# Supplementary Note: Substitutions in a Helical Minibinder Against a Rho-Binding Antiterminator

The target is the Rho-binding antiterminator from Cytophagales, possibly one domain of the full protein.

Target sequence: MYMTTSAYTPISCTFHGYLESWMKQQQACKIRYRQDDGSSVQVSSRIIDLFSWQGAEYLLMEKGQLIRLERLESVNDTSSLGLEI

Starting binder, the first template: NREIEGMVRAGARLADRFISENKDPAEYAEGVTEFFLFMQEQLKEFAKSELLRNVIAALEAFRNVSVGDLREKIEALLAKMRNYLREEEAKQ

In silico complex, binder last:
């Protein structure tokens, strides 16, 4: 049986690949993301897991913080669009 | 469903990383609490008894290495999750 969702994310496939690589290496990442109020914050954290839920993808940070991938602006100076900053 | 399994895996990885690396529970109290509250809300309406048991097991592992305020918050979450399990099992 094939279940399809509109799993297209706003971030590039290349950037998603970088996230998976940094997670696998247990590398501390410089993560910049947009908060609910529209402001941006930057933290240093390792990525614990990436998972999908109800059409969105989530990044779980080392201290338990959960970020939707669509809110990511850059990780390790790489833009979420797959271009270096 | 399979997405629920991904969430449970993420929680298990968090707990395993926390235990294996001797992390300071006080630094993790807020984030861990928020993540497991998120899981609780998602699992409340969709989880089967088997998945609820998996979440409870992950929380127990995390509770066992926690102290102070974090431990108290995890105990409260466990109480809620155990109630959900009892209710789900009581339906049949």
């Amino acid at each position: 049986m094939y279940m399809t969702t509109s799993a297209y994310t706003p971030i590039s496939c290349t950037f998603h690949g970088y996230l998976e690589s940094w997670m696998k290496q247990q590398q501390a990442c410089k993560i910049r993301y947009r908060q609910d109020d529209g402001s941006s914050v930057q933290v240093s954290s390792r990525i614990i897991d990436l998972f999908s839920w109800q059409g969105a993808e989530y990044l779980l940070m080392e201290k338990g913080q959960l970020i939707r991938l669509e809110r990511l602006e850059s990780v390790n100076d790489t833009s979420s669009l797959g271009l270096e900053i | 469903n399979r997405e629920i399994e991904g969430m449970v895996r993420a929680g298990a990885r968090l707990a395993d990383r926390f235990i294996s690396e001797n992390k300071d529970p006080a630094e993790y109290a807020e984030g861990v609490t928020e993540f497991f509250l998120f899981m609780q809300e998602q699992l409340k309406e969709f989880a089967k008894s088997e998945l609820l048991r998996n979440v409870i097991a992950a929380l127990e592992a995390f509770r066992n290495v926690s102290v102070g305020d974090l431990r108290e918050k995890i105990e409260a979450l466990l109480a809620k999750m155990r109630n959900y399990l009892r209710e789900e099992e009581a339906k049949q």

The structures are models, and whether a substitution strengthens, weakens or preserves binding is likewise judged by computation, not measured.

## The start of helix 1, beside Ser52 and Trp53

The first variant carries Glu3→Phe, near the start of binder helix 1. It is far inferior to the template by the score. In the template, Glu3 lies against target Ser52 and Trp53, and its side chain hydrogen-bonds to the backbone of target Gln54. With Phe3 the model settles on no reliable arrangement, so no new contacts can be read. A likely reason is that phenylalanine, though large enough to touch Trp53, has no polar group to replace the lost hydrogen bond. The template is unchanged.

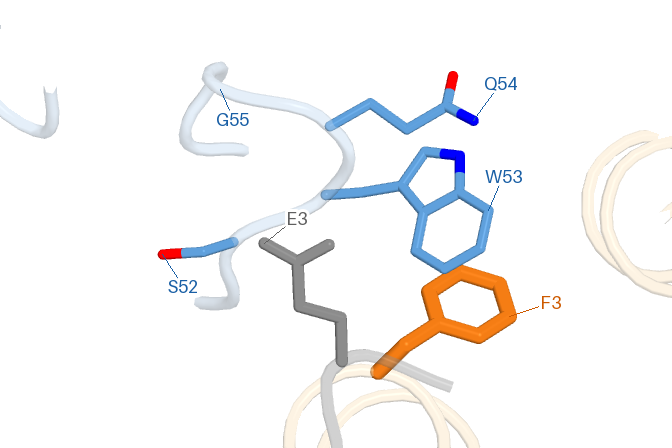
Glu3→Phe laid onto the earlier design's pose, with the old side chain in gray, the new one in orange and target residues Ser52, Trp53, Gln54 and Gly55 in blue. In every panel, a dashed line is a polar contact in that particular model; the discussion ignores those that don't recur across predictions.

## Helices 1 and 2 across the target strands

The next variant combines Leu14→Ala and Glu21→Gln on helix 1 with Phe35→Leu on helix 2. The combination is computed to be strongly unfavorable. In the template, Leu14 packs on target Gly64, Glu21 forms a salt bridge with target Arg46 while sitting near the like-charged Glu62, and Phe35 covers target Phe51, Leu60 and Leu66. The variant's pose is too uncertain to show what replaces these contacts. Two side chains shrink and one loses its charge, which plausibly weakens both packing and charge pairing, but the three effects cannot be separated. The template stays as it is.

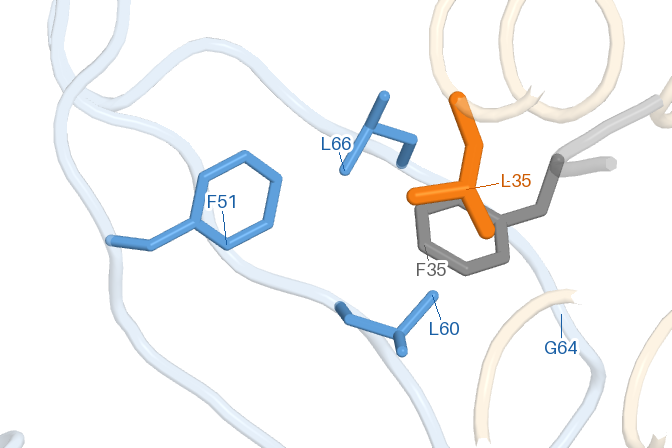
Phe35→Leu on binder helix 2, with target residues Phe51, Leu60, Gly64 and Leu66.

Ile4→Thr on helix 1 is then tried together with Ala61→Glu on helix 3 and Leu70→Phe on helix 4. By the score, this variant is superior to the template. The contacts do not readily say why. Ile4 packs on target Trp53, whereas the smaller, more polar Thr4 only grazes it. Positions 61 and 70 have no steady contact with the target before or after. Elsewhere, the unchanged Leu14 gains packing on target Glu62. The benefit therefore belongs to the set, not to any one member. Thr4, Glu61 and Phe70 all enter the template.

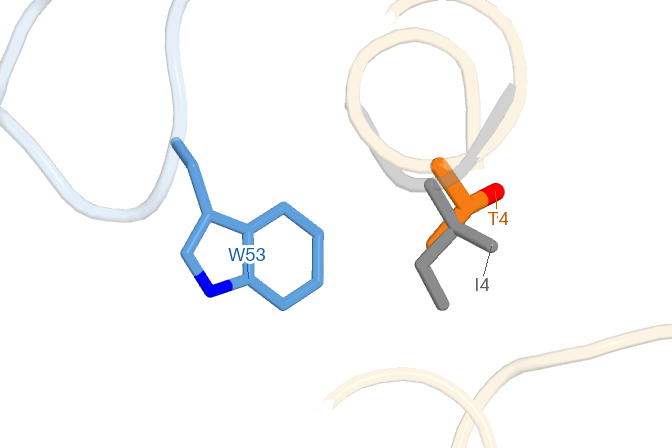
Ile4→Thr at the start of binder helix 1, with target residue Trp53.

Arg13→Lys, a single substitution midway along helix 1, comes next. It is computed to be unfavorable. Arg13 packs on target Asp49 and pairs with its charge; Lys13 keeps both interactions and adds packing on target Ile48. The loss is therefore not explained at position 13 itself. Nearby, Arg17 gains a hydrogen bond to target Gln26, but Leu14 gives up its packing on target Leu60 and Glu62, which may account for part of the cost. Arg13 is retained.

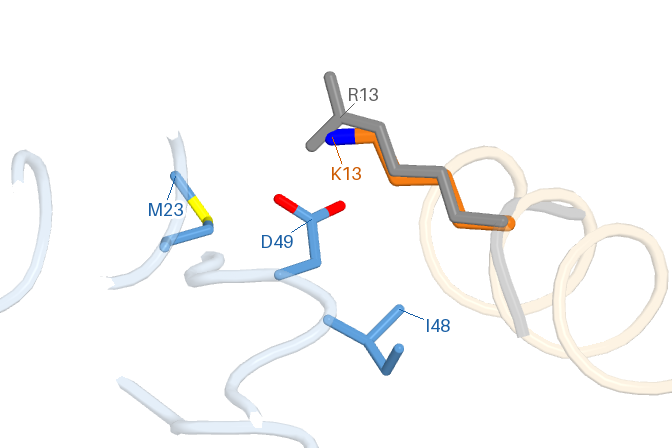
Arg13→Lys on binder helix 1, with target residues Met23, Ile48 and Asp49.

Two helix 1 substitutions follow, Leu14→Val and Glu21→Leu. Together they leave the variant far inferior by the score. Leu14 in the template packs on target Ile48, Leu60, Glu62 and Gly64, and Glu21 holds its salt bridge to target Arg46 despite the nearby Glu62. No dependable pose emerges for the variant. Valine is shorter than leucine and may fill this surface less well, while Leu21 cannot pair with a positive charge. Either change could matter, and the pair does not reveal which does. Neither is kept.

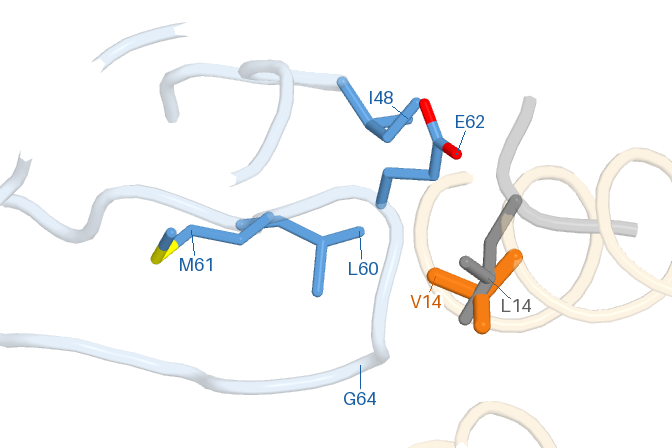
Leu14→Val on binder helix 1, with target residues Ile48, Leu60, Met61, Glu62 and Gly64.

Another variant brings Arg17→Ser and Glu21→Ser on helix 1 together with Gln42→Tyr on helix 2. It is inferior to the template by the score. Arg17 packs on target Gln26 and Ile48, close to the like-charged Arg46; Ser17 turns instead to Glu62, packing on it and hydrogen-bonding to its backbone. Ser21 makes no steady contact, so the salt bridge to Arg46 disappears. Tyr42 still packs on target Trp53 but lacks the hydrogen bond that Gln42 makes there. Leu14 also loses its packing on Leu60 and Glu62. The lost charge pair and hydrogen bond plausibly outweigh the new contacts, though their shares are unknown. The template does not change.

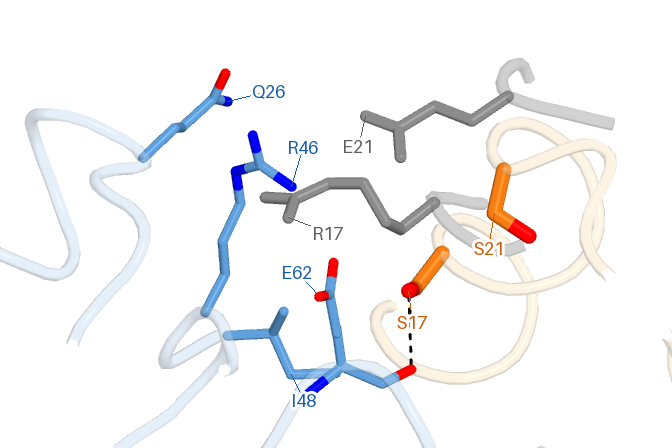
Arg17→Ser and Glu21→Ser on binder helix 1, with target residues Gln26, Arg46, Ile48 and Glu62.

## The Glu62–Lys63 edge and the Trp53 end

At the start of helix 2, Glu27→Trp is paired with Tyr28→Arg. The result is computed to be strongly unfavorable. Glu27 forms a salt bridge with target Lys63, whereas Trp27 merely brushes Glu62 and Lys63. Tyr28 packs on both target residues and hydrogen-bonds to the backbone of Glu62; Arg28 has no steady contact. Arg17 gains a salt bridge to Glu62, evidently without compensating. The likely problem is a loss of negative charge, and a gain of positive charge, beside Lys63. Glu27 and Tyr28 remain.

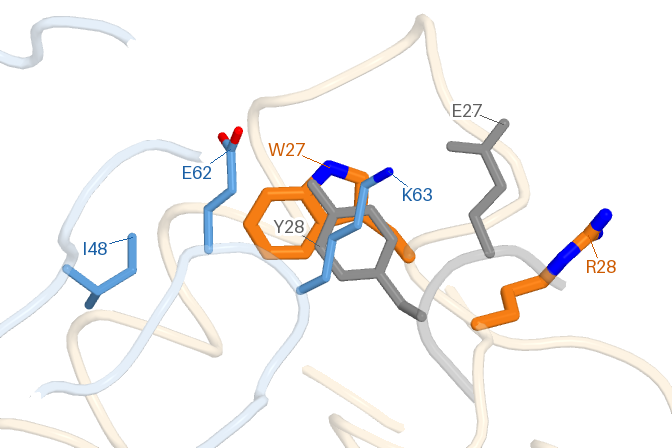
Glu27→Trp and Tyr28→Arg on binder helix 2, with target residues Ile48, Glu62 and Lys63.

Position 4 is revisited alone, with Thr4→Ile. This variant is superior by the score. Thr4 only skims target Trp53, while Ile4 packs against it; the larger, nonpolar side chain probably suits the aromatic surface better. The result also suggests that the earlier gain with Thr4 owed more to its companions, Glu61 and Phe70, than to threonine, although those two remain unseparated. Ile4 joins them in the template.

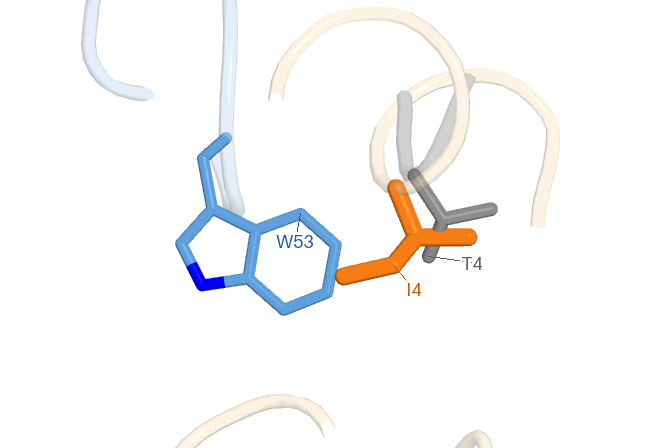
Thr4→Ile at the start of binder helix 1, with target residue Trp53.

Arg13→Lys is now combined with Gln42→Asn on helix 2. The pair is far inferior to the template by the score. Yet the direct contacts survive: Lys13 keeps the salt bridge to target Asp49 and also packs on Ile48, and Asn42 still packs on and hydrogen-bonds to target Trp53. The differences lie nearby. Leu14 loses Leu60 and Glu62, and Glu21 loses its salt bridge to Arg46, while Arg17 gains one to Glu62. This rearrangement may contribute, but the contacts at the two substituted positions do not explain so large a drop. Both original residues stay.

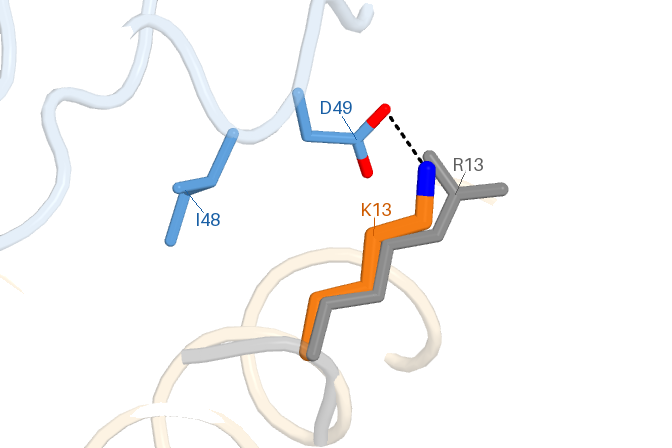
Arg13→Lys on binder helix 1, with target residues Ile48 and Asp49.

Val32→Phe on helix 2 is introduced with Glu60→Asp on helix 3. The variant is computed to be strongly favorable. Val32 scarcely reaches target Lys63 and Gly64, whereas Phe32 packs on both. Position 60 has no steady target contact with either residue. Phe35 also gains packing on Gly64, and Leu43 on Trp53, while Arg9 loses a hydrogen bond to the backbone of Leu50 and Tyr28 no longer packs on Glu62. The larger aromatic side chain is the more visible source of the gain, but a contribution from Asp60 cannot be excluded. Phe32 and Asp60 are carried forward.

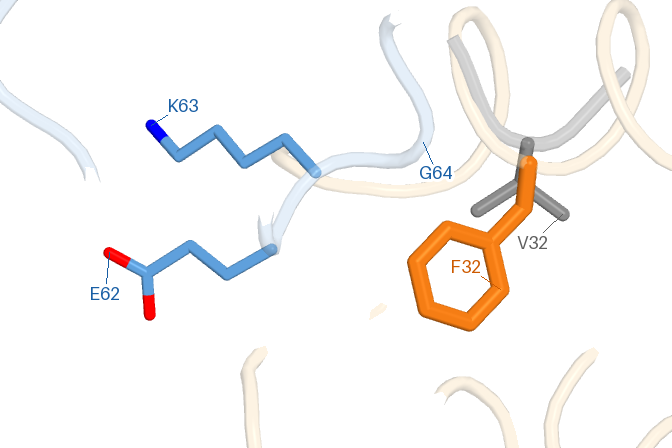
Val32→Phe on binder helix 2, with target residues Glu62, Lys63 and Gly64.

## The helix 1 face along Ile48 and Phe51

Arg17→Val on helix 1 and Glu34→Gln on helix 2 form the next variant. By the score it is far inferior. Arg17 packs on target Gln26 and Ile48; Val17 only skims Arg46 and Ile48. Position 34 has no steady contact in either form. Leu14 also loses Ile48, and Phe32 loses Lys63, despite a regained Arg9 hydrogen bond to the Leu50 backbone. Valine is probably too short to cover what arginine covers, though the effect of Gln34 is not isolated. The template keeps Arg17 and Glu34.

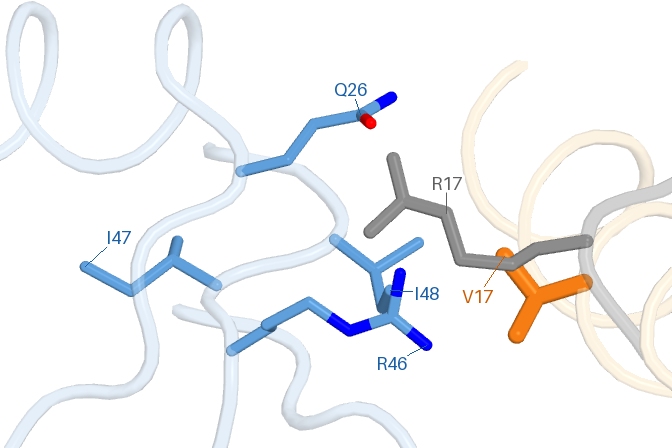
Arg17→Val on binder helix 1, with target residues Gln26, Arg46, Ile47 and Ile48.

A further variant joins Arg13→Lys on helix 1, Phe35→His on helix 2 and Phe46→Val in the loop after it. The set is computed to be strongly unfavorable. In the template, Arg13 pairs with target Asp49, Phe35 packs on Phe51, Leu60, Gly64 and Leu66, and Phe46 packs on Trp53. The variant has no trustworthy pose. Histidine is more polar than phenylalanine and may suit the greasy surface around Phe35 poorly, while valine offers Trp53 less surface. The three contributions remain entangled, and none of the substitutions is adopted.

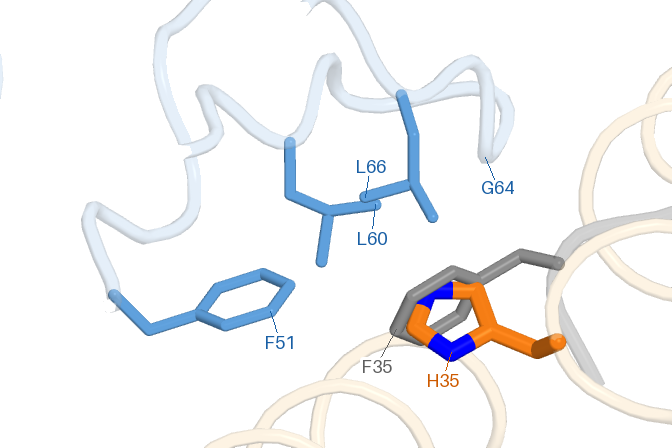
Phe35→His on binder helix 2, with target residues Phe51, Leu60, Gly64 and Leu66.

Three helix 1 positions change together in Glu3→Asp, Met7→Trp and Arg9→Leu. The variant is far inferior to the template by the score. Glu3 contacts target Ser52 and Trp53 and hydrogen-bonds to the Gln54 backbone, Met7 packs on Phe51 and Trp53, and Arg9 lightly touches Asp49. Again the modelled pose is unreliable. Aspartate is shorter than glutamate, and tryptophan is bulkier than methionine, so poorer reach and crowding are both possible; the result cannot be assigned to one position. All three template residues are kept.

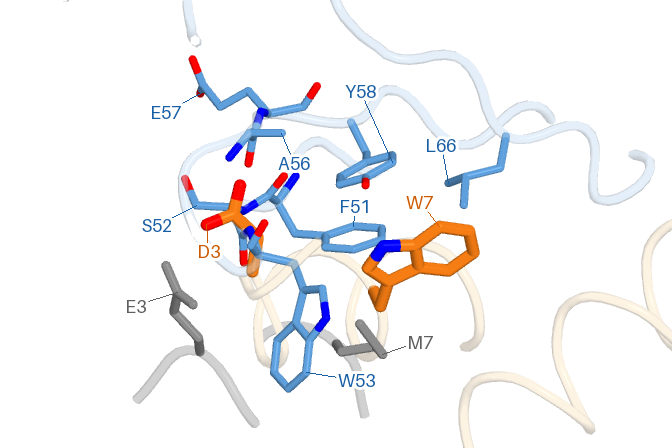
Glu3→Asp and Met7→Trp laid onto the earlier design's pose, with target residues Phe51, Ser52, Trp53, Ala56, Glu57, Tyr58 and Leu66.

## Lys63, Asp49 and the Trp53 surface

Phe32→Ala tests position 32 by itself. It is computed to be strongly unfavorable. Phe32 packs on target Lys63 and Gly64; Ala32 leaves only a hydrogen bond between its own backbone and that of Lys63. Leu14 also loses Leu60 and Glu62, while Arg17 gains a salt bridge to Glu62. The loss of a large side chain is the likely cause. This supports a real role for Phe32 in the model, although it does not measure phenylalanine directly against the earlier valine. Phe32 stays.

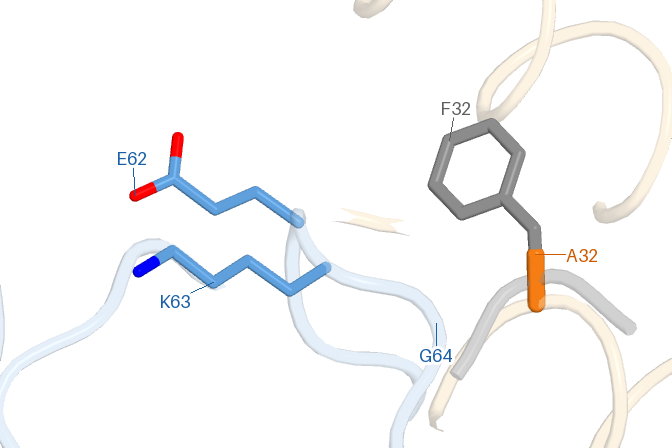
Phe32→Ala on binder helix 2, with target residues Glu62, Lys63 and Gly64.

Glu3→Gln and Arg17→Leu, both on helix 1, are tried as a pair. By the score, the variant is on a par with the template. Gln3 keeps every listed contact of Glu3: packing on target Ser52 and Trp53, and the side-chain hydrogen bond to the Gln54 backbone. Leu17 retains packing on Ile48 but not on Gln26. It also removes a positive charge from beside target Arg46, which may offset the lost contact. The template is left unchanged.

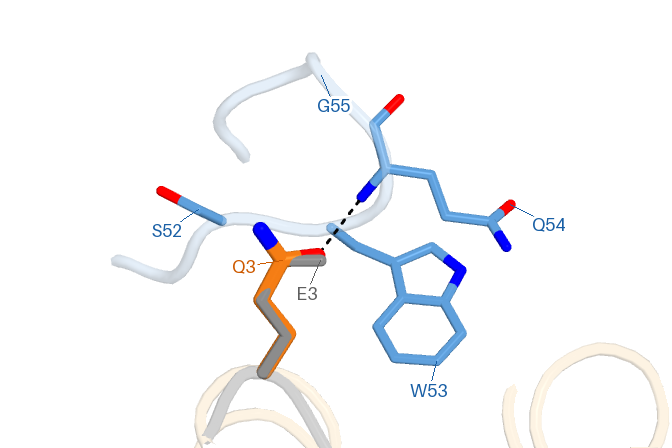
Glu3→Gln at the start of binder helix 1, with target residues Ser52, Trp53, Gln54 and Gly55.

Ala10→Glu on helix 1 is combined with Phe32→Trp on helix 2. The pair is computed to be strongly unfavorable. Ala10 packs on target Asp49 and Phe51, and Phe32 on Lys63 and Gly64, but the variant yields no convincing pose. Glu10 would place a larger, negatively charged side chain near the like-charged Asp49, a plausible source of trouble. Whether Trp32 also hurts cannot be told from this pair. Ala10 and Phe32 are retained.

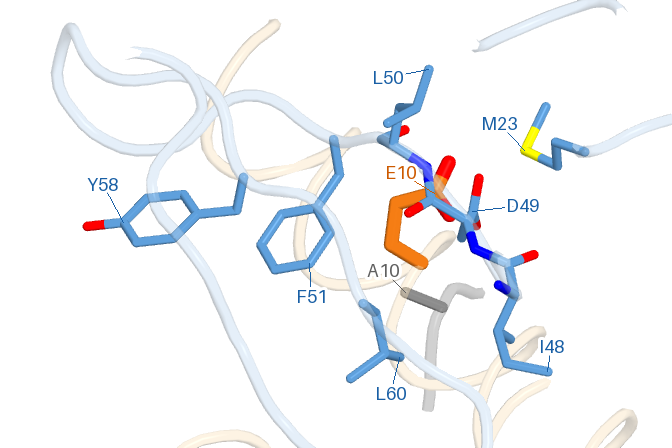
Ala10→Glu laid onto the earlier design's pose, with target residues Met23, Ile48, Asp49, Leu50, Phe51, Tyr58 and Leu60.

In the loop after helix 2, Phe46→Lys is the only substitution. The variant is far inferior by the score. Phe46 packs on target Trp53, while Lys46 makes no steady contact. Phe35 also loses Gly64, although the backbone of Ala10 gains a hydrogen bond to Asp49 and Arg9 gains one to the Leu50 backbone. The simplest inference is that a charged, flexible side chain cannot replace an aromatic one against Trp53. Phe46 remains.

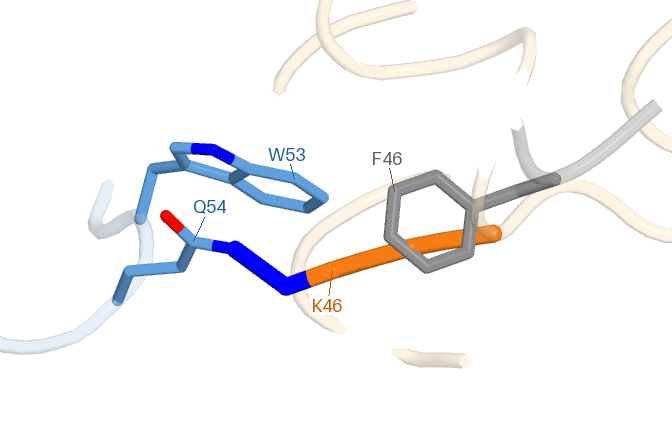
Phe46→Lys in the binder loop after helix 2, with target residues Trp53 and Gln54.

Glu3→Gln is also examined alone. It neither improves nor worsens the score appreciably. Gln3 again packs on target Ser52 and Trp53 and hydrogen-bonds to the Gln54 backbone, so the negative charge appears dispensable as long as a polar side chain of similar size remains. It follows that Leu17, which scored level alongside Gln3, is probably tolerated too. The template keeps Glu3.

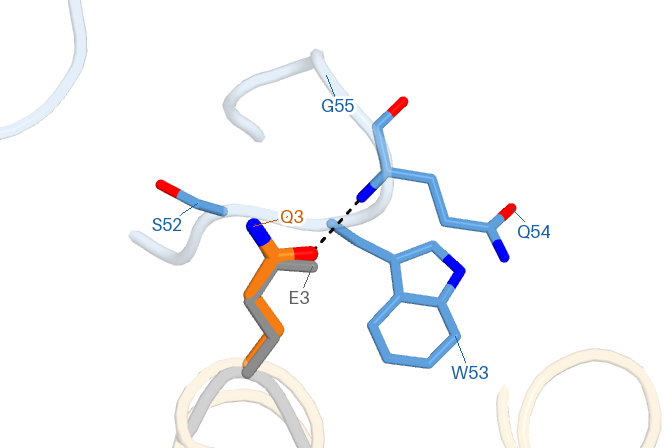
Glu3→Gln as a single substitution, with target residues Ser52, Trp53, Gln54 and Gly55.

Ile4→Val and Met7→Glu alter two neighboring contacts on helix 1. Together they are computed to be strongly unfavorable. Ile4 packs on target Trp53, and Met7 on Phe51 and Trp53; the variant's pose is too uncertain to show what follows. Placing a charge against two aromatic residues is a likely liability, while valine's smaller size may add to it. The pair does not separate the two. Ile4 and Met7 stay in the template.

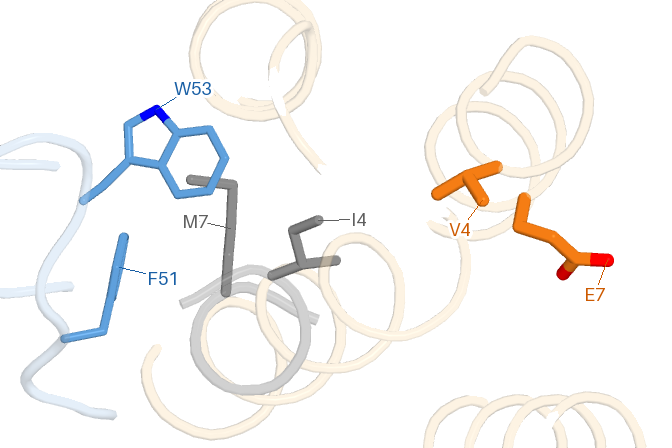
Ile4→Val and Met7→Glu laid onto the earlier design's pose, with target residues Phe51 and Trp53.

## The assembled interface

The overall best design is the template carrying Phe32, Asp60, Glu61 and Phe70, with Ile4 as in the starting binder. It is far superior to that starting binder by the score, and its interface is modelled with confidence.

Final binder sequence: NREIEGMVRAGARLADRFISENKDPAEYAEGFTEFFLFMQEQLKEFAKSELLRNVIAALDEFRNVSVGDFREKIEALLAKMRNYLREEEAKQ

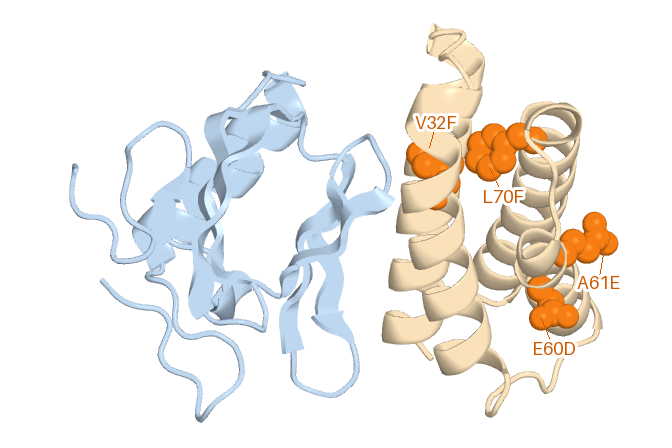
The whole final complex, with the target in pale blue, the binder in pale orange and side chains that differ from the start shown as orange spheres.

## What this target wants from a binder

The predictions favor a nonpolar cluster around target Trp53. Ile4, Met7 and Phe46 supply it, with Leu43 nearby. Isoleucine outscores threonine at position 4, and lysine at position 46 is strongly disfavored. Position 3 needs a polar side chain that reaches the Gln54 backbone: glutamate and glutamine score alike, while phenylalanine fares far worse. Gln42 adds packing and a hydrogen bond at Trp53, but its replacements were tried only in combinations.

Across the strands, the predictions favor large nonpolar side chains at Leu14 and Phe35, facing a surface that includes target Leu60 and Gly64. Smaller or more polar replacements appear only in unfavorable combinations, so their separate costs are unknown. Phe32 has firmer support: cutting it back to alanine is strongly unfavorable. Ala10 sits near target Asp49 and Phe51, where a bulky acidic residue looks risky.

Charge should complement the target. Arg13 faces Asp49, Glu21 faces Arg46 and Glu27 faces Lys63. Lysine at position 13 scores worse even though it keeps the salt bridge, so matching charge alone is not enough. The evidence for Glu21 and Glu27 comes only from combined substitutions. At position 17, near Arg46, positive charge seems unnecessary: leucine appears tolerated, whereas the variants with shorter valine or serine score worse alongside other changes.

The advice is to keep the aromatic and aliphatic contacts filled, place acids opposite Arg46 and Lys63, and avoid charged side chains against Trp53. Residues far from the interface also deserve attention: Glu61 and Phe70 accompany a predicted gain that the target contacts do not explain.